Substitutions in a nanobody against a Mesorhizobium anti-sigma factor

The target was an anti-sigma factor from Mesorhizobium sp., possibly a single domain of it.

Target sequence: MWVAGVIRPVLAQALQTVESGKEIELAGISDRFRAIATFRNDKQDLCREFEVDSQDRSTAMSVACRSGDEWRVSFAVVAPGDAGGYAPASSTEALDAYLSAIEAGAPMSAEEEVKALDEIRQKDRK

Starting nanobody, numbered sequentially along the chain: QVQLVESGGGSVQAGGSLRLSCAASGRTDNINFMAWFRQAPGKERENVAVIAVEGGKKYYAESVKGRFTISRDNAKNTVYLQMNSLKPEDTAVYYCAAVEIEPYYRGRRKRNYYWGQGTQVTVSS

Predicted complex (target, then binder):
């Protein structure tokens, strides 16, 4: 989670393009980005749940929300390495508690997500 | 499938205390979290506190930390909100919520929310 820094462009690009259920290798670094879900929070901001696998085999389980023209990470928790695709209960519980507090509705369907992300990309081209 | 009934709301002077209760009935065995939310006039509904059904870990909004306590009586399927040091800005309709999380493979998890009808809390100066 960046407190004082600019969000890396490669992460912002992945958040605007990668469909939920898909993963990519982030350009210029060896980390893998995995999009999990897209939803609206309690303020109606567009948010995305995602994971980043680091070279040390840990996974950052994160949520980023769109504020104005930029993405901001609003929650992150690190699952220890070698979790075998299953994060420890304490890590997933914290994420699920956070999401239970802020999620306004069901995650978007694939069609709703594609439309929402396309709208963001169209605005950014101008 | 889950019914929630809140009670314990009312009027109190600033600095006072209230205890809200939320009784859950129906199909409660799949509920992962219980929570309190509130909605003040003209404002968006906001989370106050969350409790994990398994293990009982508690989570609070920053605005209520140290003043409010969420708790759960597992045997009675009842969750409580003890509200101390109440302030006029705590005036709101308070809603109990139960959250069911449907697990699936690396992908979208669906959160099903069940809401009570709400109970009014009014804190006067």
């Amino acid at each position: 989670m960046w407190v004082a820094g600019v969000i890396r462009p490669v992460l912002a690009q992945a958040l605007q393009t990668v469909e939920s259920g898909k993963e990519i290798e982030l350009a210029g670094i060896s980390d893998r980005f995995r999009a999990i879900a897209t939803f609206r929070n309690d303020k109606q901001d567009l948010c995305r749940e995602f994971e980043v696998d680091s070279q040390d085999r840990s996974t950052a389980m994160s949520v980023a929300c769109r504020s104005g023209d930029e993405w901001r990470v609003s929650f992150a928790v690190v699952a220890p390495g070698d979790a075998g695709g299953y994060a420890p209960a304490s890590s997933t519980e914290a994420l699920d508690a956070y999401l239970s507090a802020i999620e306004a509705g069901a995650p978007m369907s694939a069609e709703e997500e594609v439309k929402a992300l396309d709208e963001i990309r169209q605005k950014d081209r101008k | 499938q889950v019914q929630l009934v809140e009670s314990g709301g009312g009027s109190v002077q600033a600095g006072g205390s209230l205890r809200l209760s939320c009784a859950a009935s129906g199909r409660t065995d799949n509920i992962n979290f219980m929570a309190w939310f509130r909605q003040a006039p003209g404002k968006e509904r906001e989370n106050v506190a969350v409790i994990a059904v398994e293990g009982g870990k508690k989570y609070y909004a920053e605005s209520v930390k140290g003043r409010f306590t969420i708790s759960r009586d597992n045997a009675k399927n009842t969750v409580y909100l003890q509200m101390n040091s109440l302030k006029p800005e705590d005036t709101a309709v308070y809603y109990c919520a139960a959250v069911e999380i449907e697990p699936y493979y690396r992908g979208r998890r669906k959160r099903n929310y069940y809401w009570g009808q709400g109970t009014q809390v009014t804190v006067s100066s």

All structures and binding effects described here were computed, and none was measured.

Trial 1. R109S replaced the binder's Arg109, a CDR3 residue that formed a salt bridge with target Asp96. The predicted change in binding was a large decrease, and the starting design remained the baseline. The variant could not be placed reliably on the target. Serine is short and uncharged, so losing the salt bridge was the likely cause.

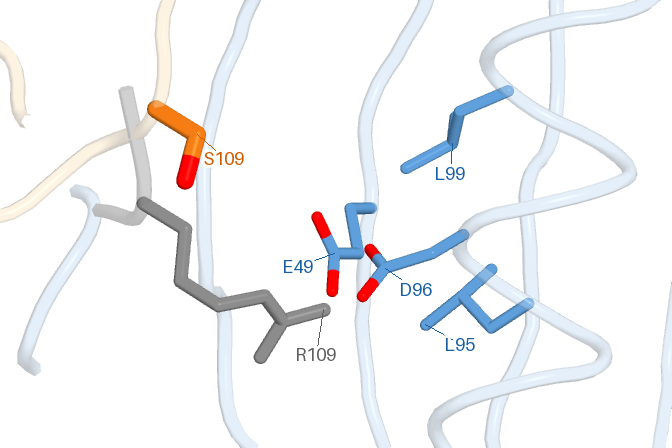
R109S near target Glu49, Leu95, Asp96 and Leu99, with the old side chain gray, the new one orange and target residues blue. Each close-up shows one of several predicted models, with close polar atoms joined by dashes; some don't hold up in repeat predictions, and the text doesn't count them.

Trial 2. E54L changed CDR2 Glu54, which grazed target Glu93, and R108N changed CDR3 Arg108, which hydrogen-bonded to the backbone of target Met108. Predicted affinity turned out far lower, and both were dropped. No dependable pose emerged. Asparagine may have been too short to reach that backbone, but either substitution could have been responsible.

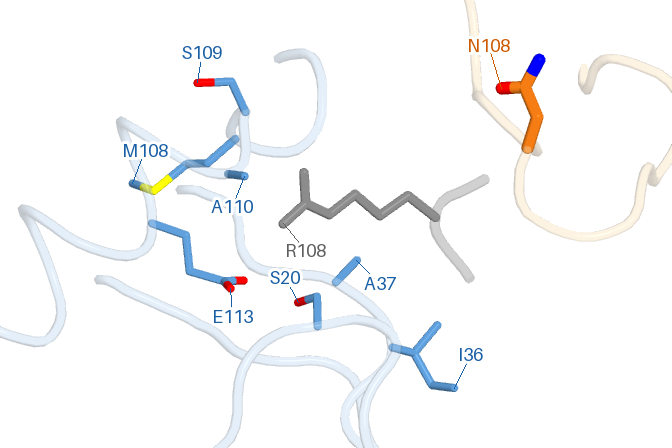
R108N overlaid on the earlier pose, near target Ile36, Ala37 and Met108.

Trial 3. Y59I, V99M and R106G came together. In CDR2, Tyr59 hydrogen-bonded to target Glu93 and lay against Ala94 and Ala97. In CDR3, Val99 touched target Ser100, while Arg106 paired with target Glu23 and sat near the like-charged Arg34. Under these substitutions, modelled binding was much worse, and the baseline stood. The pose became uncertain. Removing a hydrogen-bonding ring and a salt bridge at once may have cost too much.

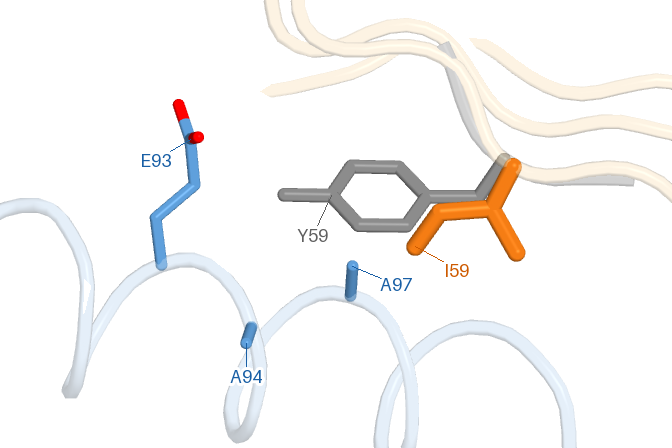
Y59I overlaid on the earlier pose, near target Glu93, Ala94 and Ala97.

Trial 4. Y59W enlarged the ring that contacted target Glu93, Ala94 and Ala97, and R109L replaced the arginine paired with target Asp96. For predicted binding, the pair was strongly detrimental and was discarded. Again no reliable complex was found. Leucine, like serine, cannot form a salt bridge, although the tryptophan may have shared the blame.

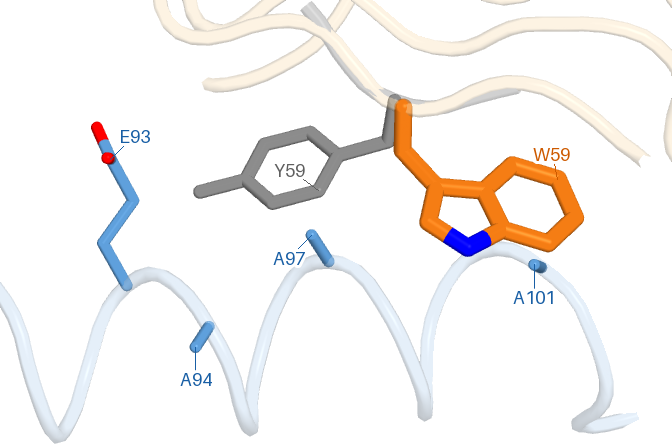
Y59W overlaid on the earlier pose, near target Glu93, Ala94, Ala97 and Ala101.

Trial 5. R108K altered the arginine bonded to the backbone of target Met108. Y113F removed the hydroxyl of CDR3 Tyr113, which rested on target Ser100 and hydrogen-bonded to the backbones of Leu99, Ser100 and Glu103. The pair greatly destabilized the modelled complex, and neither was kept. There was no trustworthy pose to inspect. Both substitutions were conservative, but each reduced hydrogen-bonding capacity, which may have mattered.

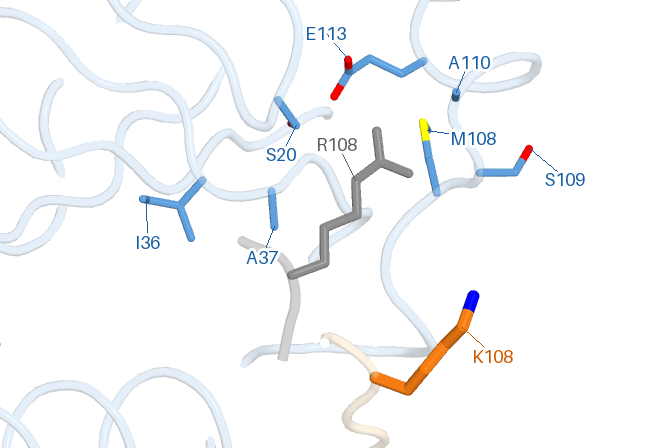
R108K overlaid on the earlier pose, near target Ile36, Ala37 and Met108.

Trial 6. Y105P put proline in place of CDR3 Tyr105, which had no lasting contact with the target. Relative to the baseline, it made the nanobody a far better predicted binder, and the variant became the new baseline. Pro105 made no steady contact either, but its neighbor Tyr104 now packed against target Pro107. Proline restricts the backbone and may have held the loop in a suitable shape.

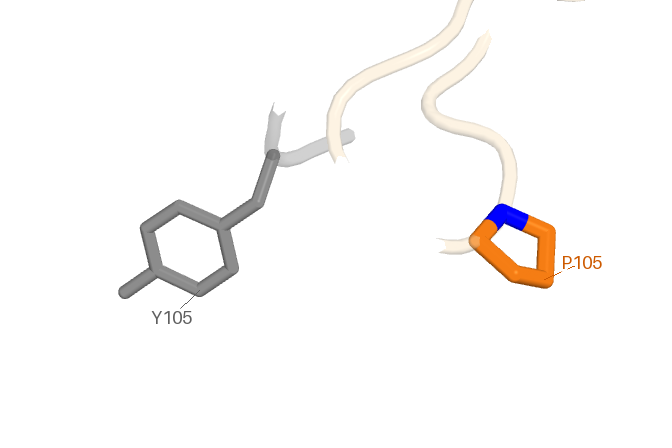
Y105P with the old binder overlaid on the new pose, and no target residue near enough to draw.

Trial 7. Y113F was tried alone. In the current baseline, Tyr113 lay against target Ser100 and Glu103 and hydrogen-bonded to the backbone of Ala104. The computed change in binding was an increase, and Phe113 was carried forward. It kept both packing contacts without the hydrogen bond, while binder Arg111 lost a salt bridge to target Asp96. The ring evidently sufficed here, though these contacts did not explain the gain.

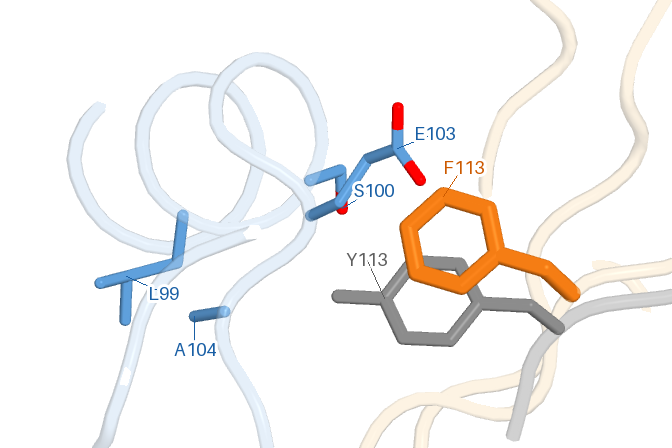
Y113F near target Leu99, Ser100, Glu103 and Ala104.

Trial 8. Y59W was paired with I101F. Tyr59 still hydrogen-bonded to target Glu93 and touched Ala94 and Ala97, while CDR3 Ile101 only brushed target Asp96 and Ser100. Predicted affinity came out much lower, so the baseline held. Trp59 touched the same three residues without the hydrogen bond, and Phe101 met Asp96. Binder Ala52 lost contact with target Glu93, and Arg109 lost both its salt bridge to target Glu49 and its contact with Asp96. The added bulk may have disturbed the fit against the target helix.

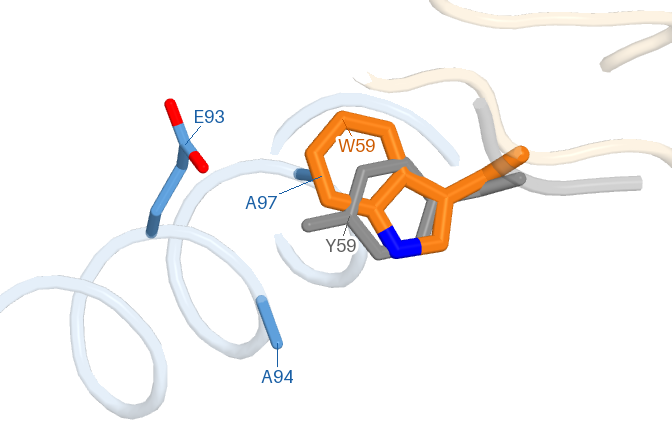
Y59W near target Glu93, Ala94 and Ala97.

Trial 9. G55S added a side chain at CDR2 Gly55, which had no steady target contact. Under G55S, modelled binding was essentially unaffected, and it was not adopted. Ser55 hydrogen-bonded to target Glu93, but binder Lys110 lost contact with target Ala106, so gain and loss may have cancelled.

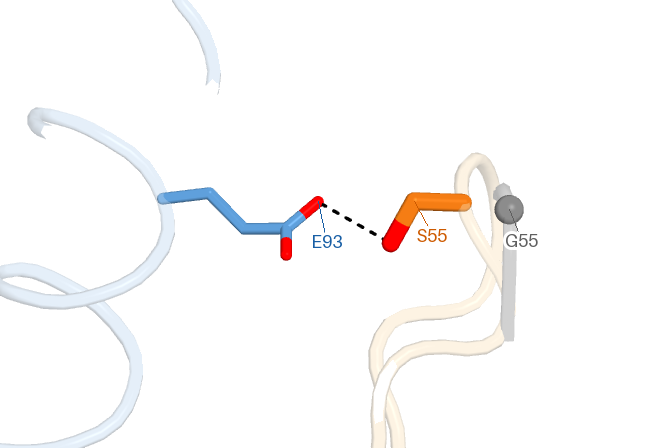
G55S near target Glu93.

Trial 10. F33N replaced CDR1 Phe33, which lay over target Glu93, Asp96 and Ala97, and K57V replaced CDR2 Lys57, which scarcely reached Glu93. For predicted binding, the pair was beneficial, and both entered the baseline. Asn33 hydrogen-bonded to target Ser100, and Val57 packed on Glu93 and Ala94. Binder Val50 gained contact with target Ala101, and the Gly55 backbone bonded to Glu93. Tyr59 exchanged its Glu93 bond and Ala94 contact for packing on target Tyr98, and binder Glu44 left target Lys43. The smaller side chains perhaps let the helix settle better, though their separate shares were unknown.

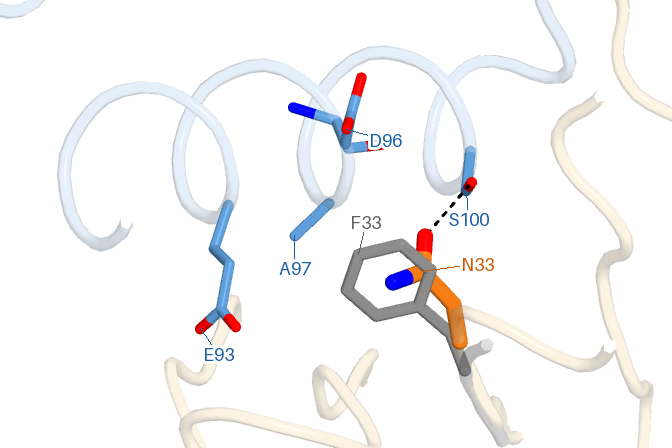
F33N near target Glu93, Asp96, Ala97 and Ser100.

Trial 11. P103R changed CDR3 Pro103, which made no persistent target contact. The substitution left the modelled complex about as stable as before, and proline stayed. Arg103 found no partner. Binder Val57 gained target Ser90 and Arg109 paired with Glu49, but Tyr104 lost target Pro107 and Arg108 lost Ala37, apparently an even exchange.

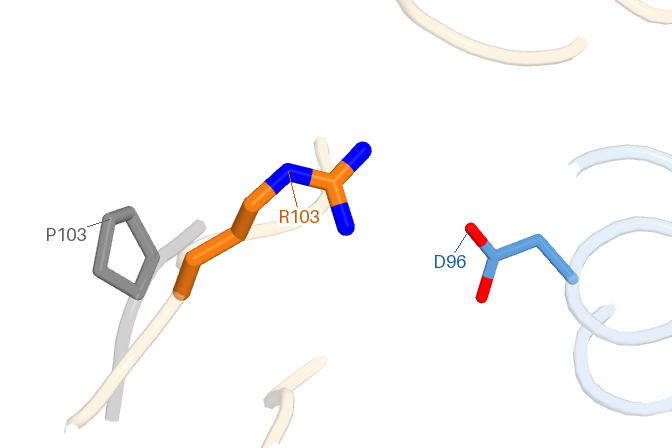
P103R near target Asp96.

Trial 12. V50F, V57H and F113E replaced three nonpolar residues. CDR2 Val50 touched target Ala97 and Ala101, Val57 touched Glu93 and Ala94, and Phe113 touched Ser100 and Glu103. Relative to the baseline, the variant was a far poorer predicted binder and was set aside. Its placement was unreliable. Larger side chains may have crowded the alanines, and Glu113 may have repelled target Glu103.

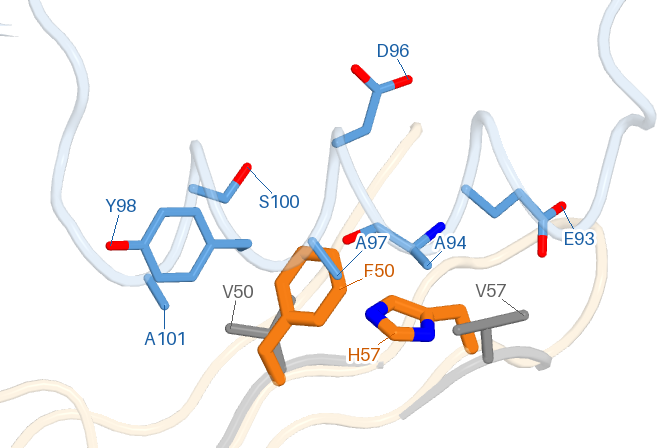
V57H and V50F overlaid on the earlier pose, near target Glu93, Ala94, Ala97 and Ala101.

Trial 13. I101D changed the isoleucine that now packed against target Asp96. The predicted change in binding was a decrease, and Ile101 was retained. Asp101 placed a negative charge beside Asp96, making repulsion the likely reason. Binder Asn33 gained a hydrogen bond to Asp96, but Arg111 lost its bonds to that residue's backbone and to target Ser100.

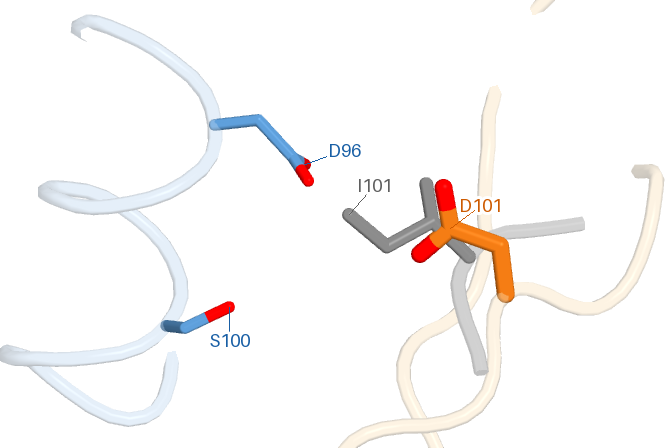
I101D near target Asp96 and Ser100.

Trial 14. R108S shortened Arg108, which touched target Ala37 and Pro107 and bonded to the Met108 backbone. F113Y restored the hydroxyl on the ring lying against target Ser100 and Glu103. Computed affinity turned out roughly unchanged, and the baseline remained. Ser108 kept only Pro107, while Tyr113 added a bond to the Ser100 backbone. Binder Val57 reached target Ser90, and Arg106 touched target Ala110 and took over the Met108 bond, possibly compensating for the missing arginine.

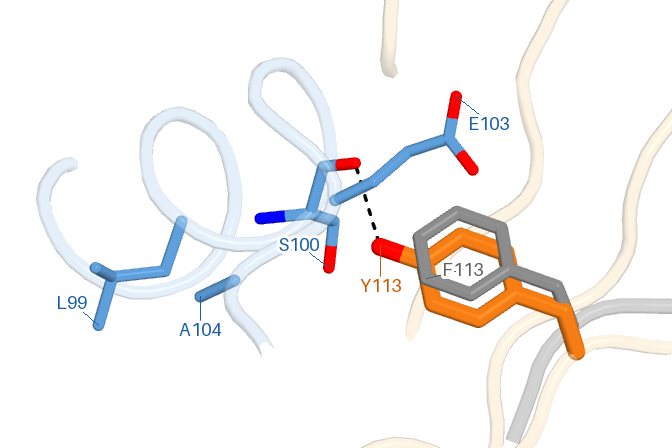
F113Y near target Leu99, Ser100, Glu103 and Ala104.

Trial 15. V50L lengthened the valine on target Ala97 and Ala101, and Y104R replaced the CDR3 tyrosine on target Pro107. Under this pair, predicted binding was worse, and neither was kept. Leu50 additionally touched target Ser100, but Arg104 made no stable contact. Binder Arg108 lost Ala37 and Pro107, and Gly55 lost its Glu93 bond. Arg106 formed salt bridges with target Glu49 and Glu51, which apparently did not repay the lost packing.

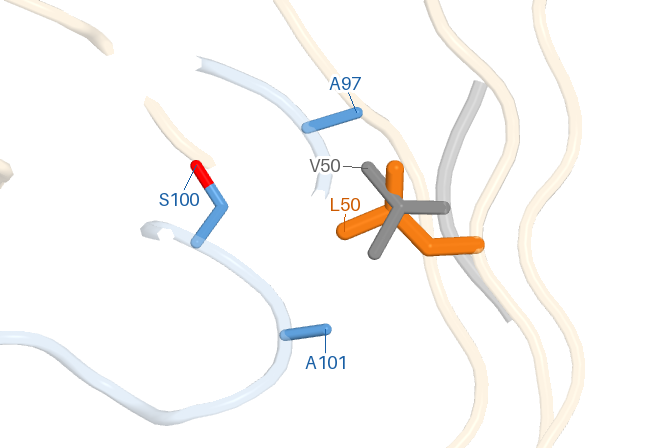
V50L near target Ala97, Ser100 and Ala101.

Trial 16. G55S, Y104L and R111F came together. The Gly55 backbone bonded to target Glu93, and Tyr104 rested on Pro107. CDR3 Arg111 formed a salt bridge with target Asp96, hydrogen-bonded to its backbone and to Ser100, and packed on Leu99 and Ser100. For modelled binding, the set was beneficial, and all three were kept. Ser55 bonded to Glu93, Leu104 stayed on Pro107, and Phe111 packed on target Asp96, Leu99 and Ala104. Binder Asn33 gained a bond to the Asp96 backbone, Tyr59 contacted Ala97, and Arg109 paired with Glu49, while Arg108 lost its Met108 bond. Nonpolar packing may have replaced the arginine's polar contacts profitably, but no single substitution could be credited.

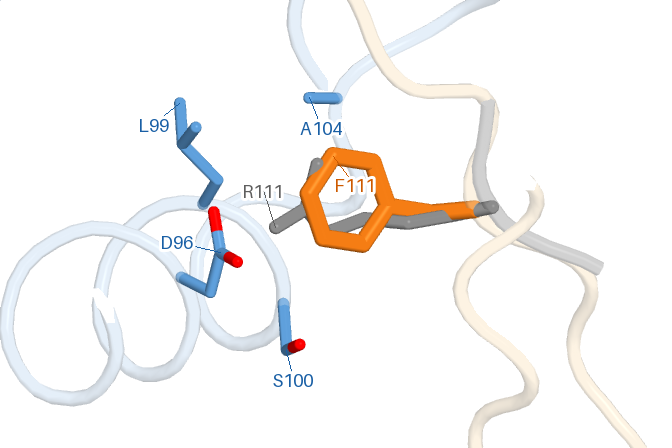
R111F near target Asp96, Leu99, Ser100 and Ala104.

This last variant was the best overall, carrying F33N, G55S, K57V, Y104L, Y105P, R111F and Y113F. It was predicted to bind far better than the start, and its interface was modelled with confidence.

Final sequence: QVQLVESGGGSVQAGGSLRLSCAASGRTDNINNMAWFRQAPGKERENVAVIAVESGVKYYAESVKGRFTISRDNAKNTVYLQMNSLKPEDTAVYYCAAVEIEPLPRGRRKFNFYWGQGTQVTVSS

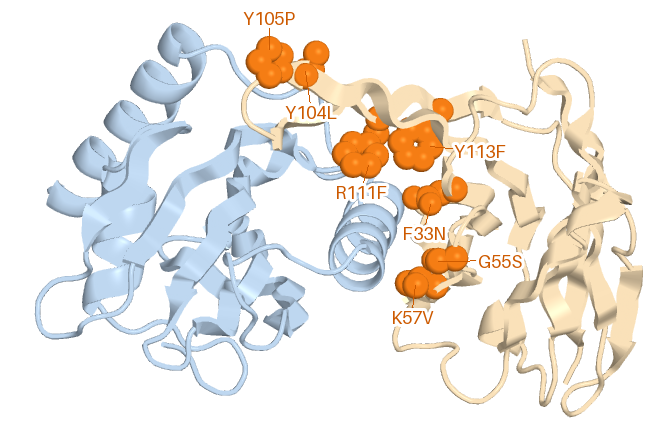
The final complex, with the target pale blue, the binder pale orange and the substituted side chains as orange spheres.

The predictions favored a binder that covered the target helix from Glu93 to Ala101 and the loop beyond it. Compact nonpolar residues at binder positions 50 and 57, together with Tyr59 and framework Phe37, suited the helix's alanines. Small hydrogen-bonding residues at 33 and 55 served target Asp96, Ser100 and Glu93. In CDR3, the models favored proline at 105, isoleucine at 101, phenylalanine at 111 and 113, and a side chain at 104 able to pack on target Pro107. Arg109 paired with target Glu49 and Asp96, and framework Arg45 with Glu103.

The clearest things to avoid, according to the predictions, were losing the arginine at 109 and placing an acid at 101. Larger residues at 50, replacements for Tyr59, arginine at 104 and glutamate at 113 also appeared only in poorer variants, though always alongside other substitutions.